The binder covers a patch of reactive intermediate/imine deaminase where several loops meet parts of the neighboring helices. The patch offers many charged side chains, along with exposed backbone that can take hydrogen bonds.

Target sequence: MPGTESHSSPSRGVVSTPRAPKAIGPYSQGIKAGDFLFTAGEAGVDPASGKLVEGGITAQTRQALENIRAILEAAGSSLRSVVKCGVFLADLADFQAMNAVYAEFFPADKGPPARTTVQAAKLPMSALVEIDAVVLLA

Starting binder, a nanobody (VHH): QVQLVESGGGLVQSGDSLRLSCTASGRTVSKDDLGWYRQAPGKRRELVADIDDDGRTTYADSVKGRFTISRDNTKDTVYLQMNSLKPEDTAVYYCNALAAPTRDNYWGKGTQVTVSS

The two are predicted to dock like this:
Amino acid sequence: MPGTESHSSPSRGVVSTPRAPKAIGPYSQGIKAGDFLFTAGEAGVDPASGKLVEGGITAQTRQALENIRAILEAAGSSLRSVVKCGVFLADLADFQAMNAVYAEFFPADKGPPARTTVQAAKLPMSALVEIDAVVLLA
Amino acid sequence: QVQLVESGGGLVQSGDSLRLSCTASGRTVSKDDLGWYRQAPGKRRELVADIDDDGRTTYADSVKGRFTISRDNTKDTVYLQMNSLKPEDTAVYYCNALAAPTRDNYWGKGTQVTVSS
């Protein structure tokens, strides 16, 4: 009986939810692999319309993080388990405005994830921000 | 030293309600994120609900609208109200406390919930 003996095989699973934007290319919203979940990069796209939200960097950052949260919830996880974020900005001048929203989701006094923040040459859909996450599953 | 003790599990029928409680000792949990996880046989343990120290909650999609997490910091206790139970809710339910800012995890030993059709 393969998989029932003492062997430990890492599993790999696709995570998908209608509460995050539908994948528009050859990628998954999230992948569970062993003890980790990896999300796709999420822009500030409204899942229902498929369009970037209005309201600039503040609104787009909030929506990107809500999209990540939806993926995590579909995977049986939550933002509390995020260990790393990548943040990609169209313009680093938006760093402080992005940070203000980000801190609502990952408060500085609650052991926030590791993070990389960079300016990208260009983001898909001319988004102002894109965020991905790595999660340690329970 | 730190202990989380779950109670309130049992055997019920589909459509019934149960309330789980988890009380911490050896540590005050009022600043911790508290949560309930469950593990069905042959499956990975998954989050059911969590609640942070400000009262903000997260729920797994499979339980939204049916389950409610709450906390009483004066008793170092977290609750899970489970309504409209289904056979697929059958699992061992574990209490969890996640300390801030260290992110140390504390786990209970679990309580069995079995929902028959």
């Amino acid at each position: 009986m393969p998989g029932t003996e003492s062997h430990s095989s890492p599993s790999r699973g696709v995570v998908s939810t209608p509460r995050a934007p539908k994948a528009i290319g050859p990628y998954s919203q999230g992948i569970k692999a062993g003890d980790f979940l990896f999300t796709a990069g999420e822009a500030g796209v409204d899942p229902a319309s498929g369009k970037l939200v209005e309201g600039g960097i503040t609104a787009q950052t909030r929506q990107a993080l809500e999209n990540i949260r939806a993926i995590l919830e579909a995977a049986g996880s939550s933002l509390r388990s995020v260990v790393k974020c990548g943040v990609f900005l169209a313009d680093l001048a938006d760093f402080q405005a992005m940070n203000a929203v980000y801190a609502e989701f990952f408060p500085a006094d609650k052991g926030p994830p590791a993070r990389t923040t960079v300016q990208a040459a260009k983001l898909p859909m001319s988004a102002l921000v894109e965020i991905d996450a790595v999660v340690l599953l329970a | 030293q730190v202990q989380l003790v779950e109670s309130g599990g049992g055997l019920v029928q589909s459509g019934d309600s149960l309330r789980l409680s988890c009380t911490a000792s050896g540590r005050t949990v009022s600043k911790d994120d508290l949560g309930w996880y469950r593990q069905a046989p042959g499956k990975r343990r998954e989050l059911v609900a969590d609640i942070d120290d400000d009262g903000r909650t997260t729920y797994a999609d499979s339980v939204k609208g049916r389950f409610t997490i709450s906390r009483d910091n004066t008793k170092d206790t977290v609750y899970l109200q489970m309504n409209s139970l289904k056979p697929e809710d059958t699992a061992v339910y574990y209490c969890n406390a996640l300390a801030a800012p260290t992110r140390d995890n504390y786990w209970g030993k679990g309580t069995q919930v079995t929902v028959s059709s």

Every structure and outcome here comes from computer models of the complex, and none was measured. Numbering is sequential along each chain and follows no antibody scheme.

At the start, binder Asp33, Asp50, Asn96, Leu98 and Arg103 gather around target Arg80, while binder Asp33 and Asp53 form salt bridges with target Lys110. In the binder's framework, Arg44, Asp61 and Lys64 pair with target Asp35, Arg19 and Glu73, respectively.

## Round 1: L98K+A99P+P101K

In CDR3, Leu98 rests against target Arg80, Ala99 has no lasting contact, and Pro101 grazes target Asp109, Lys110 and Gly111. The variant comes out level in the prediction, so the start remains the running best. Lys98 only brushes target Arg80 and Ser81, and the other new residues make no steady contact. Binder Asp52 replaces Asp33 in pairing with target Lys110.

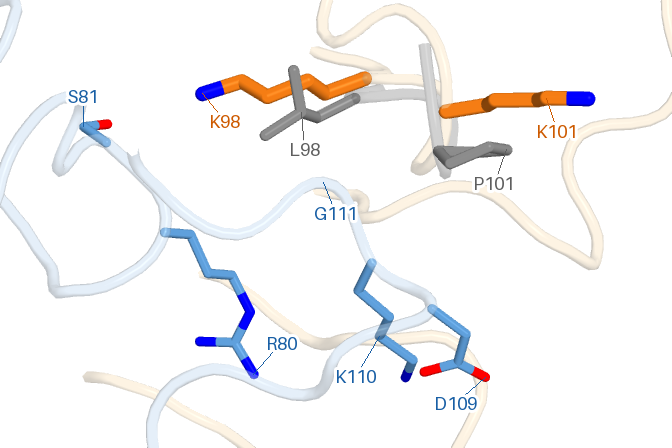
P101K and L98K near target Arg80 and Lys110, with old side chains gray, new ones orange and target residues blue. The close-ups each come from a single predicted structure, whose polar contacts are dashed; the text goes by what most predictions agree on, which may be fewer bonds.

## Round 2: L34N+G35Y+Y59L

Leu34 and Gly35 of CDR1 lightly touch target Arg80, as Tyr59 of CDR2 does target Glu73. The calculation strongly disfavors this variant and finds no reliable complex. A tyrosine may not fit where glycine was, though the mutations cannot be separated.

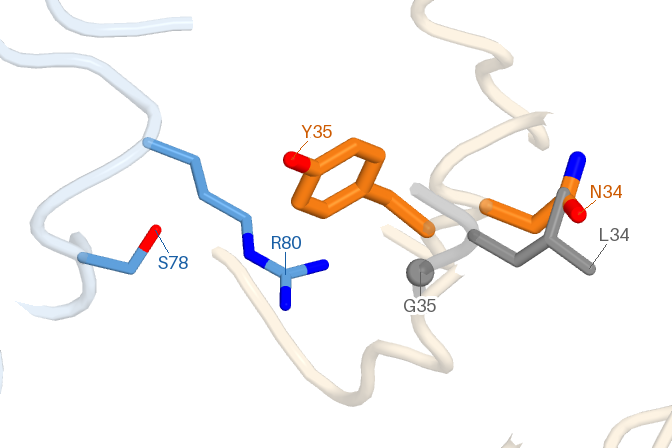
G35Y and L34N near target Ser78 and Arg80.

## Round 3: L98K

Binder Leu98, lying against target Arg80, now changes alone. The result is a better predicted binder and becomes the running best. Lys98 skims target Arg80 and Ser81, and binder Arg56 gains a backbone hydrogen bond to that arginine. These contacts do not clearly explain the gain, which the accompanying mutations in round 1 apparently cancel.

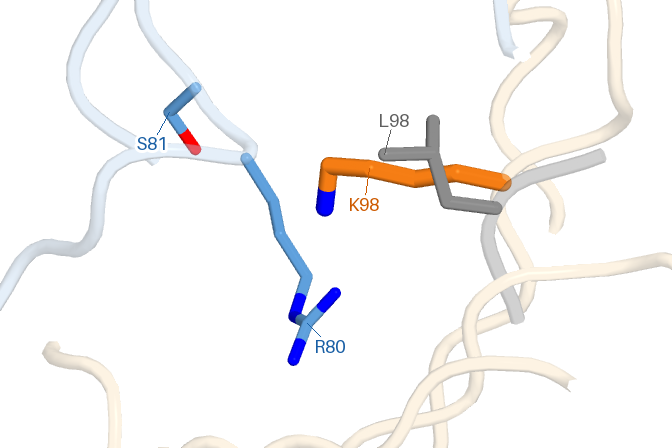
L98K beside target Arg80 and Ser81.

## Round 4: T58S

Thr58 of CDR2 sits against target Glu73 and Ser78. Serine comes out ahead in the prediction and joins Lys98 in the running best. It hydrogen-bonds to target Arg80, perhaps because losing the methyl group frees the hydroxyl to reorient.

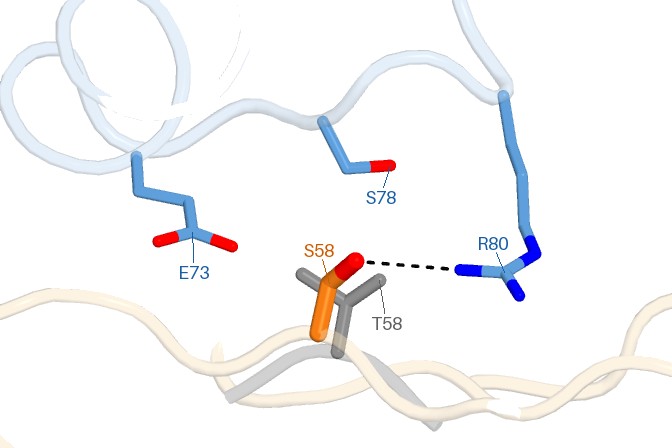
T58S among target Glu73, Ser78 and Arg80.

## Round 5: D50G+D53A+R56E

In CDR2, Asp50 hydrogen-bonds to target Ser78 and forms a salt bridge with target Arg80. Binder Asp53 pairs with target Lys110, and binder Arg56 has its backbone hydrogen bond to Arg80. The variant is a far poorer predicted binder, with no dependable placement on the target. Removing acidic partners of both basic residues is a plausible cause.

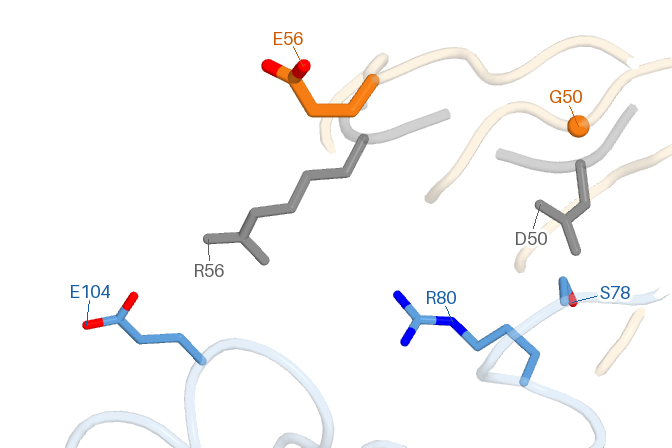
D50G and R56E with target Ser78, Arg80 and Glu104.

## Round 6: D50R

This mutation reverses the charge of binder Asp50, the partner of target Ser78 and Arg80. It falls far behind in the prediction. No convincing complex forms, probably because a long cation both crowds and repels Arg80.

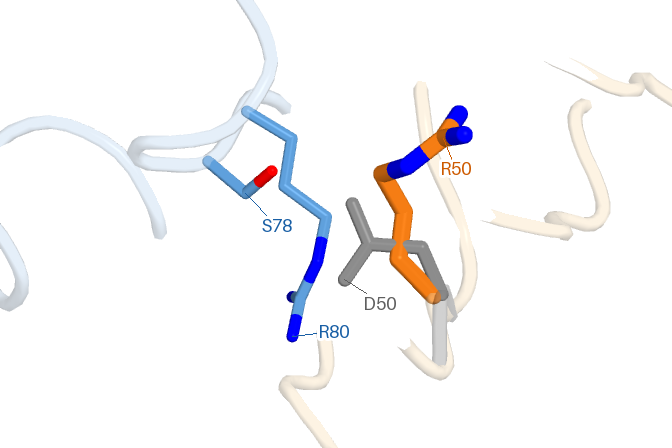
D50R laid onto the earlier design's pose, beside target Ser78 and Arg80.

## Round 7: R103L

Arg103 of CDR3 hydrogen-bonds to the backbone of target Arg80 and Lys110 and rests on target Gly111. Leucine is strongly disfavored by the calculation. It keeps the Gly111 contact but cannot donate those hydrogen bonds, which seem to outweigh arginine's repulsion from Lys110. New bonds from binder Asp61 and Lys98 to the target backbone do not compensate.

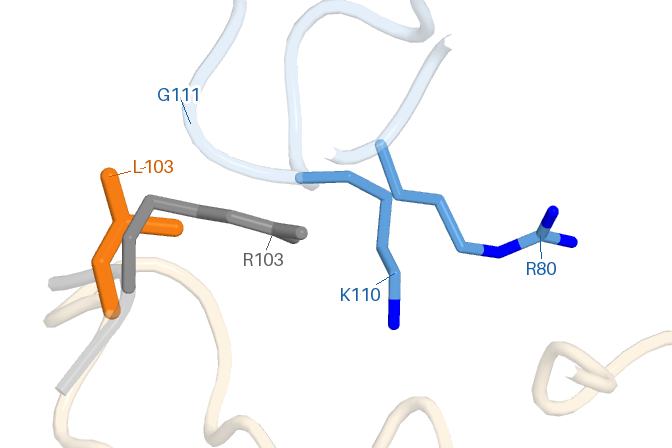
R103L against target Arg80, Lys110 and Gly111.

## Round 8: A99V

Ala99 of CDR3 has no persistent target contact. Valine is about as good a predicted binder and is not kept. It too stays clear of the target, which probably explains the tolerance, although nearby CDR3 contacts rearrange.

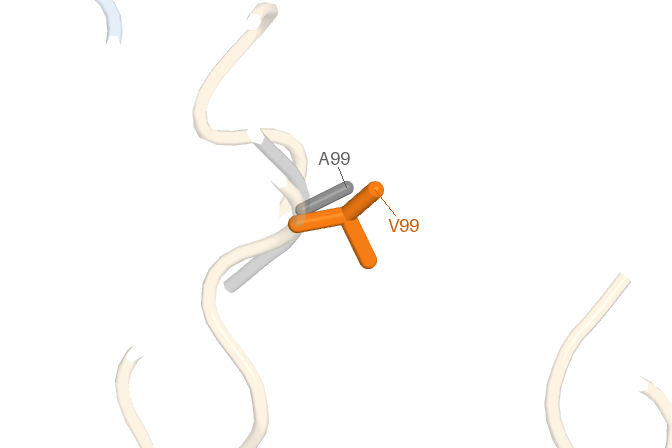
A99V, with no target residue close enough to draw.

## Round 9: D52H

In the running best, Asp52 of CDR2 lies against target Arg80 in a salt bridge. Histidine makes a much poorer predicted binder. The model settles on no trustworthy arrangement, suggesting that a bulkier, mostly neutral ring cannot replace the carboxylate.

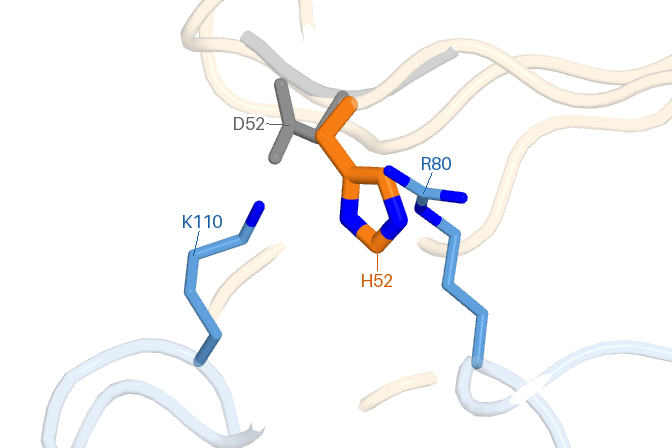
D52H laid onto the earlier design's pose, near target Arg80 and Lys110.

## Round 10: Y59F

Binder Tyr59 makes only glancing contact with target Glu73. The calculation has no real preference, and tyrosine stays. Phenylalanine touches Glu73 just as lightly, so the hydroxyl appears to contribute little.

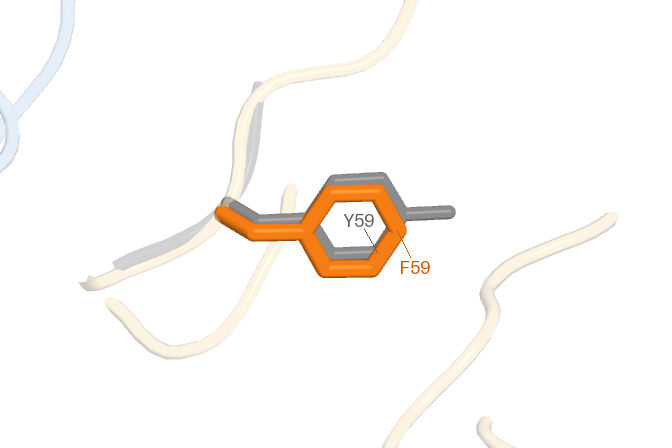
Y59F, with no target residue near enough to show.

## Round 11: R56Y

Binder Arg56 meets target Arg80 through a backbone hydrogen bond. Tyrosine comes out behind in the prediction. It preserves that bond while also leaning on and hydrogen-bonding to target Arg69, so the contacts do not explain the loss.

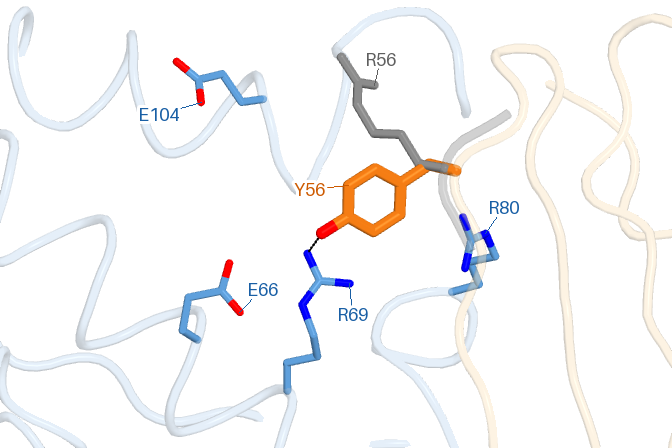
R56Y with target Glu66, Arg69, Arg80 and Glu104.

## Round 12: S58K

Binder Ser58 hydrogen-bonds to target Arg80. Lysine is heavily disfavored by the calculation and yields no credible complex. Since serine also beats threonine, space here is probably tight, and a positive charge near Arg80 may add to the cost.

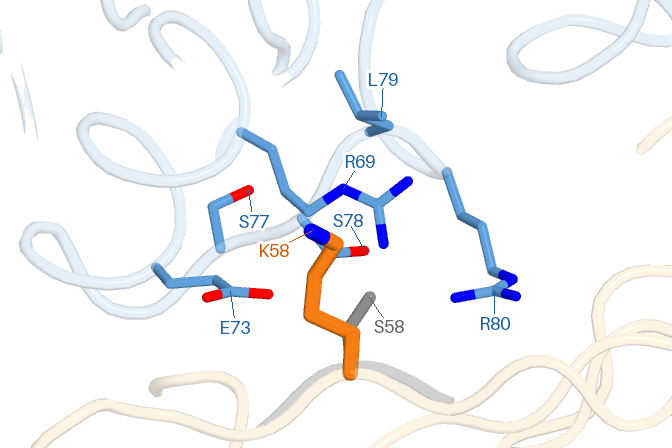
S58K laid onto the earlier design's pose, near target Arg69, Glu73 and Arg80.

## Round 13: D33W+K98Q+R103Y

Asp33 of CDR1 touches target Arg80 and pairs with target Lys110. In CDR3, Lys98 brushes target Arg80 and Ser81, while Arg103 bonds to the target backbone. The variant lands far behind in the prediction and cannot be placed reliably. Given round 7, losing Arg103 probably contributes, but each mutation's share is unknown.

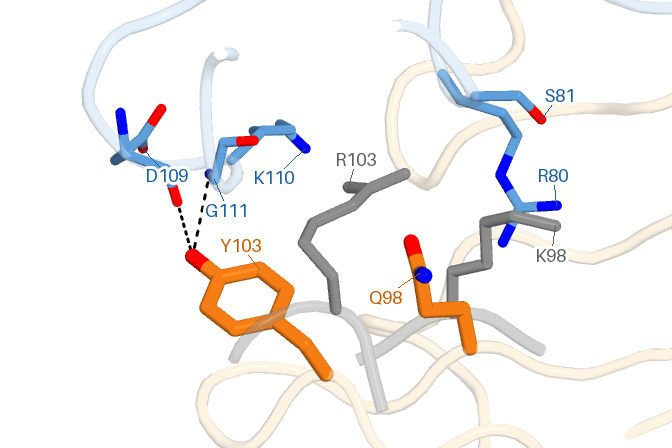
R103Y and K98Q near target Arg80, Ser81 and Lys110.

## Round 14: D33N

Binder Asp33, which contacts target Arg80 and Lys110, becomes a neutral amide of similar size. This is a far poorer predicted binder. Asn33 hydrogen-bonds to Arg80 but loses the salt bridge to Lys110, and binder Arg103 lets go of that lysine's backbone. The charge may help position this target loop, and a new salt bridge from binder Asp54 to Lys110 does not make up for it.

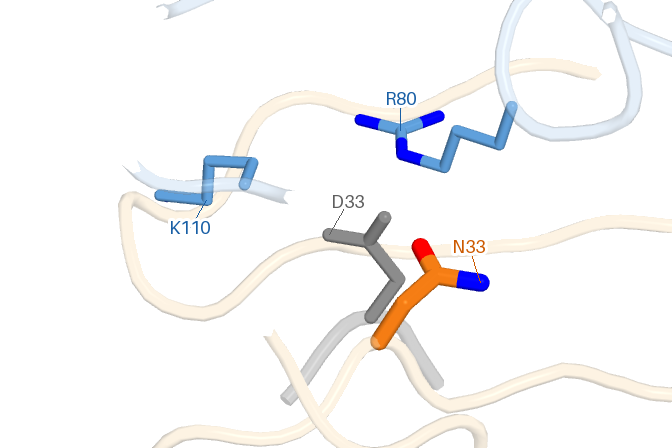
D33N with target Arg80 and Lys110.

## Round 15: K98R

Binder Lys98 sits at the edge of contact with target Arg80 and Ser81. The calculation disfavors arginine, so lysine stays. Arg98 adds a hydrogen bond to the backbone of target Arg80, leaving the loss unexplained by contacts alone.

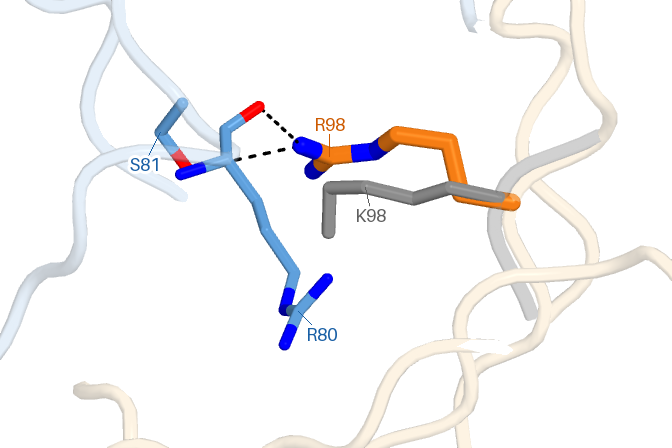
K98R beside target Arg80 and Ser81.

## Round 16: I51P+D53Y+R56H

In CDR2, Ile51 grazes target Arg80, Asp53 pairs with target Lys110, and Arg56 makes its backbone hydrogen bond to Arg80. The combination is favored by the calculation and becomes the running best.

Pro51 still only grazes Arg80, but Tyr53 lies against target Arg80, Pro107 and Lys110. His56 rests on target Arg69 and hydrogen-bonds to target Glu73, and binder Asp52 gains a salt bridge with Arg69. Binder Asp33 and Asp50 lose their salt bridges, and binder Ser58 its bond to Arg80. Broader packing may repay these losses, although no single mutation can take the credit.

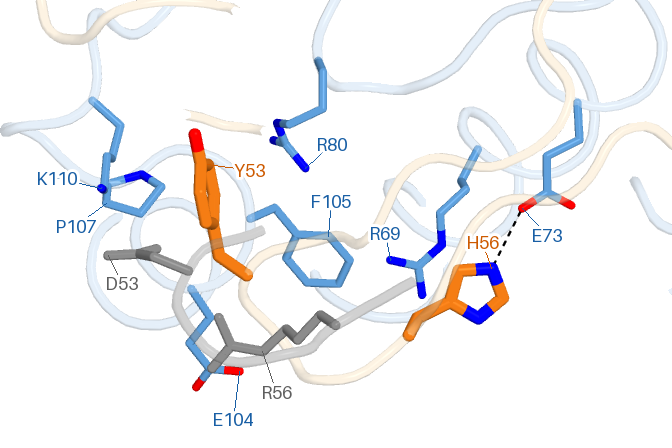
D53Y and R56H, with the old binder laid onto the new pose, near target Arg69, Glu73, Arg80, Pro107 and Lys110.

## Round 17: Y53R

Binder Tyr53 nestles against target Arg80, Pro107 and Lys110. Arginine comes out far behind in the prediction. Only the Pro107 contact survives, and binder Leu47 slips off target Ser78. The flanking cations probably accept an acid or an aromatic ring but repel another positive charge.

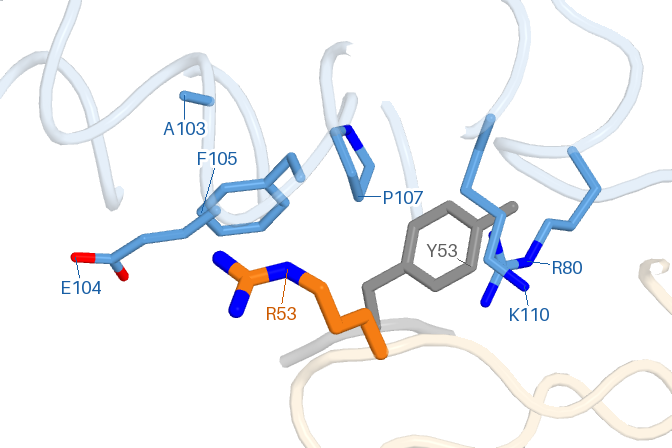
Y53R among target Arg80, Pro107 and Lys110.

## Round 18: H56L

Binder His56 touches target Arg69 and hydrogen-bonds to target Glu73. Leucine gives a much poorer predicted binder. It retains the Arg69 contact without the Glu73 bond, and binder Lys31 loses a backbone hydrogen bond to target Lys110. As with tyrosine in round 11, covering Arg69 seems insufficient.

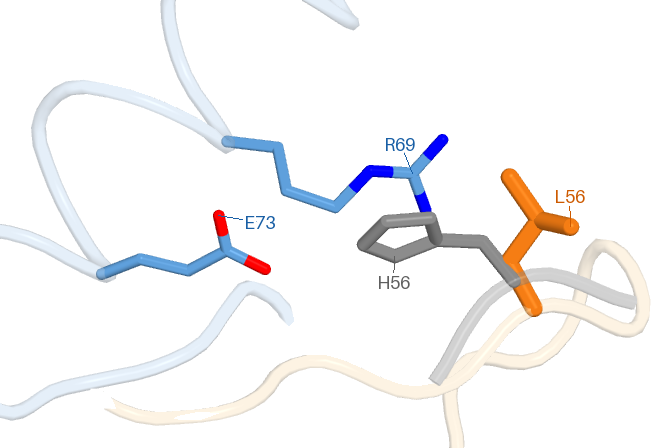
H56L beside target Arg69 and Glu73.

## What the target wants

The overall best carries I51P+D53Y+R56H+T58S+L98K. It is a far better predicted binder than the start, with a confidently modelled interface.

Final sequence: QVQLVESGGGLVQSGDSLRLSCTASGRTVSKDDLGWYRQAPGKRRELVADPDYDGHTSYADSVKGRFTISRDNTKDTVYLQMNSLKPEDTAVYYCNAKAAPTRDNYWGKGTQVTVSS

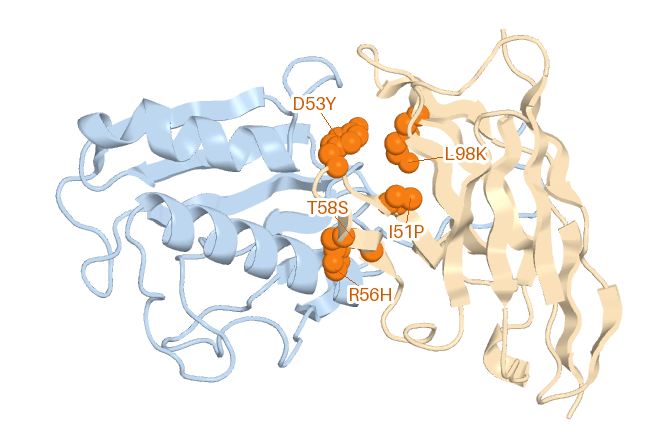
The final complex, with the target pale blue, the binder pale orange and side chains that differ from the start as orange spheres.

The predictions favor aspartates at binder positions 33, 50 and 52 around target Arg80, and arginine at binder position 103 to bond to the backbone of target Arg80 and Lys110. In CDR2 they favor a small serine at 58 and, as a set with Pro51, an aromatic Tyr53 against target Pro107 and a polar His56 reaching target Glu73. At binder position 98, lysine is preferred to leucine or arginine. Framework Tyr37, Arg44, Leu47, Asp61, Lys64 and Trp107 extend the modelled interface but remain untested, while binder positions 59 and 99 tolerate conservative changes.

The calculation disfavors cations at binder positions 50, 53 and 58, loss of the acids at 33 and 52, and leucine in place of the hydrogen-bonding side chains at 56 and 103.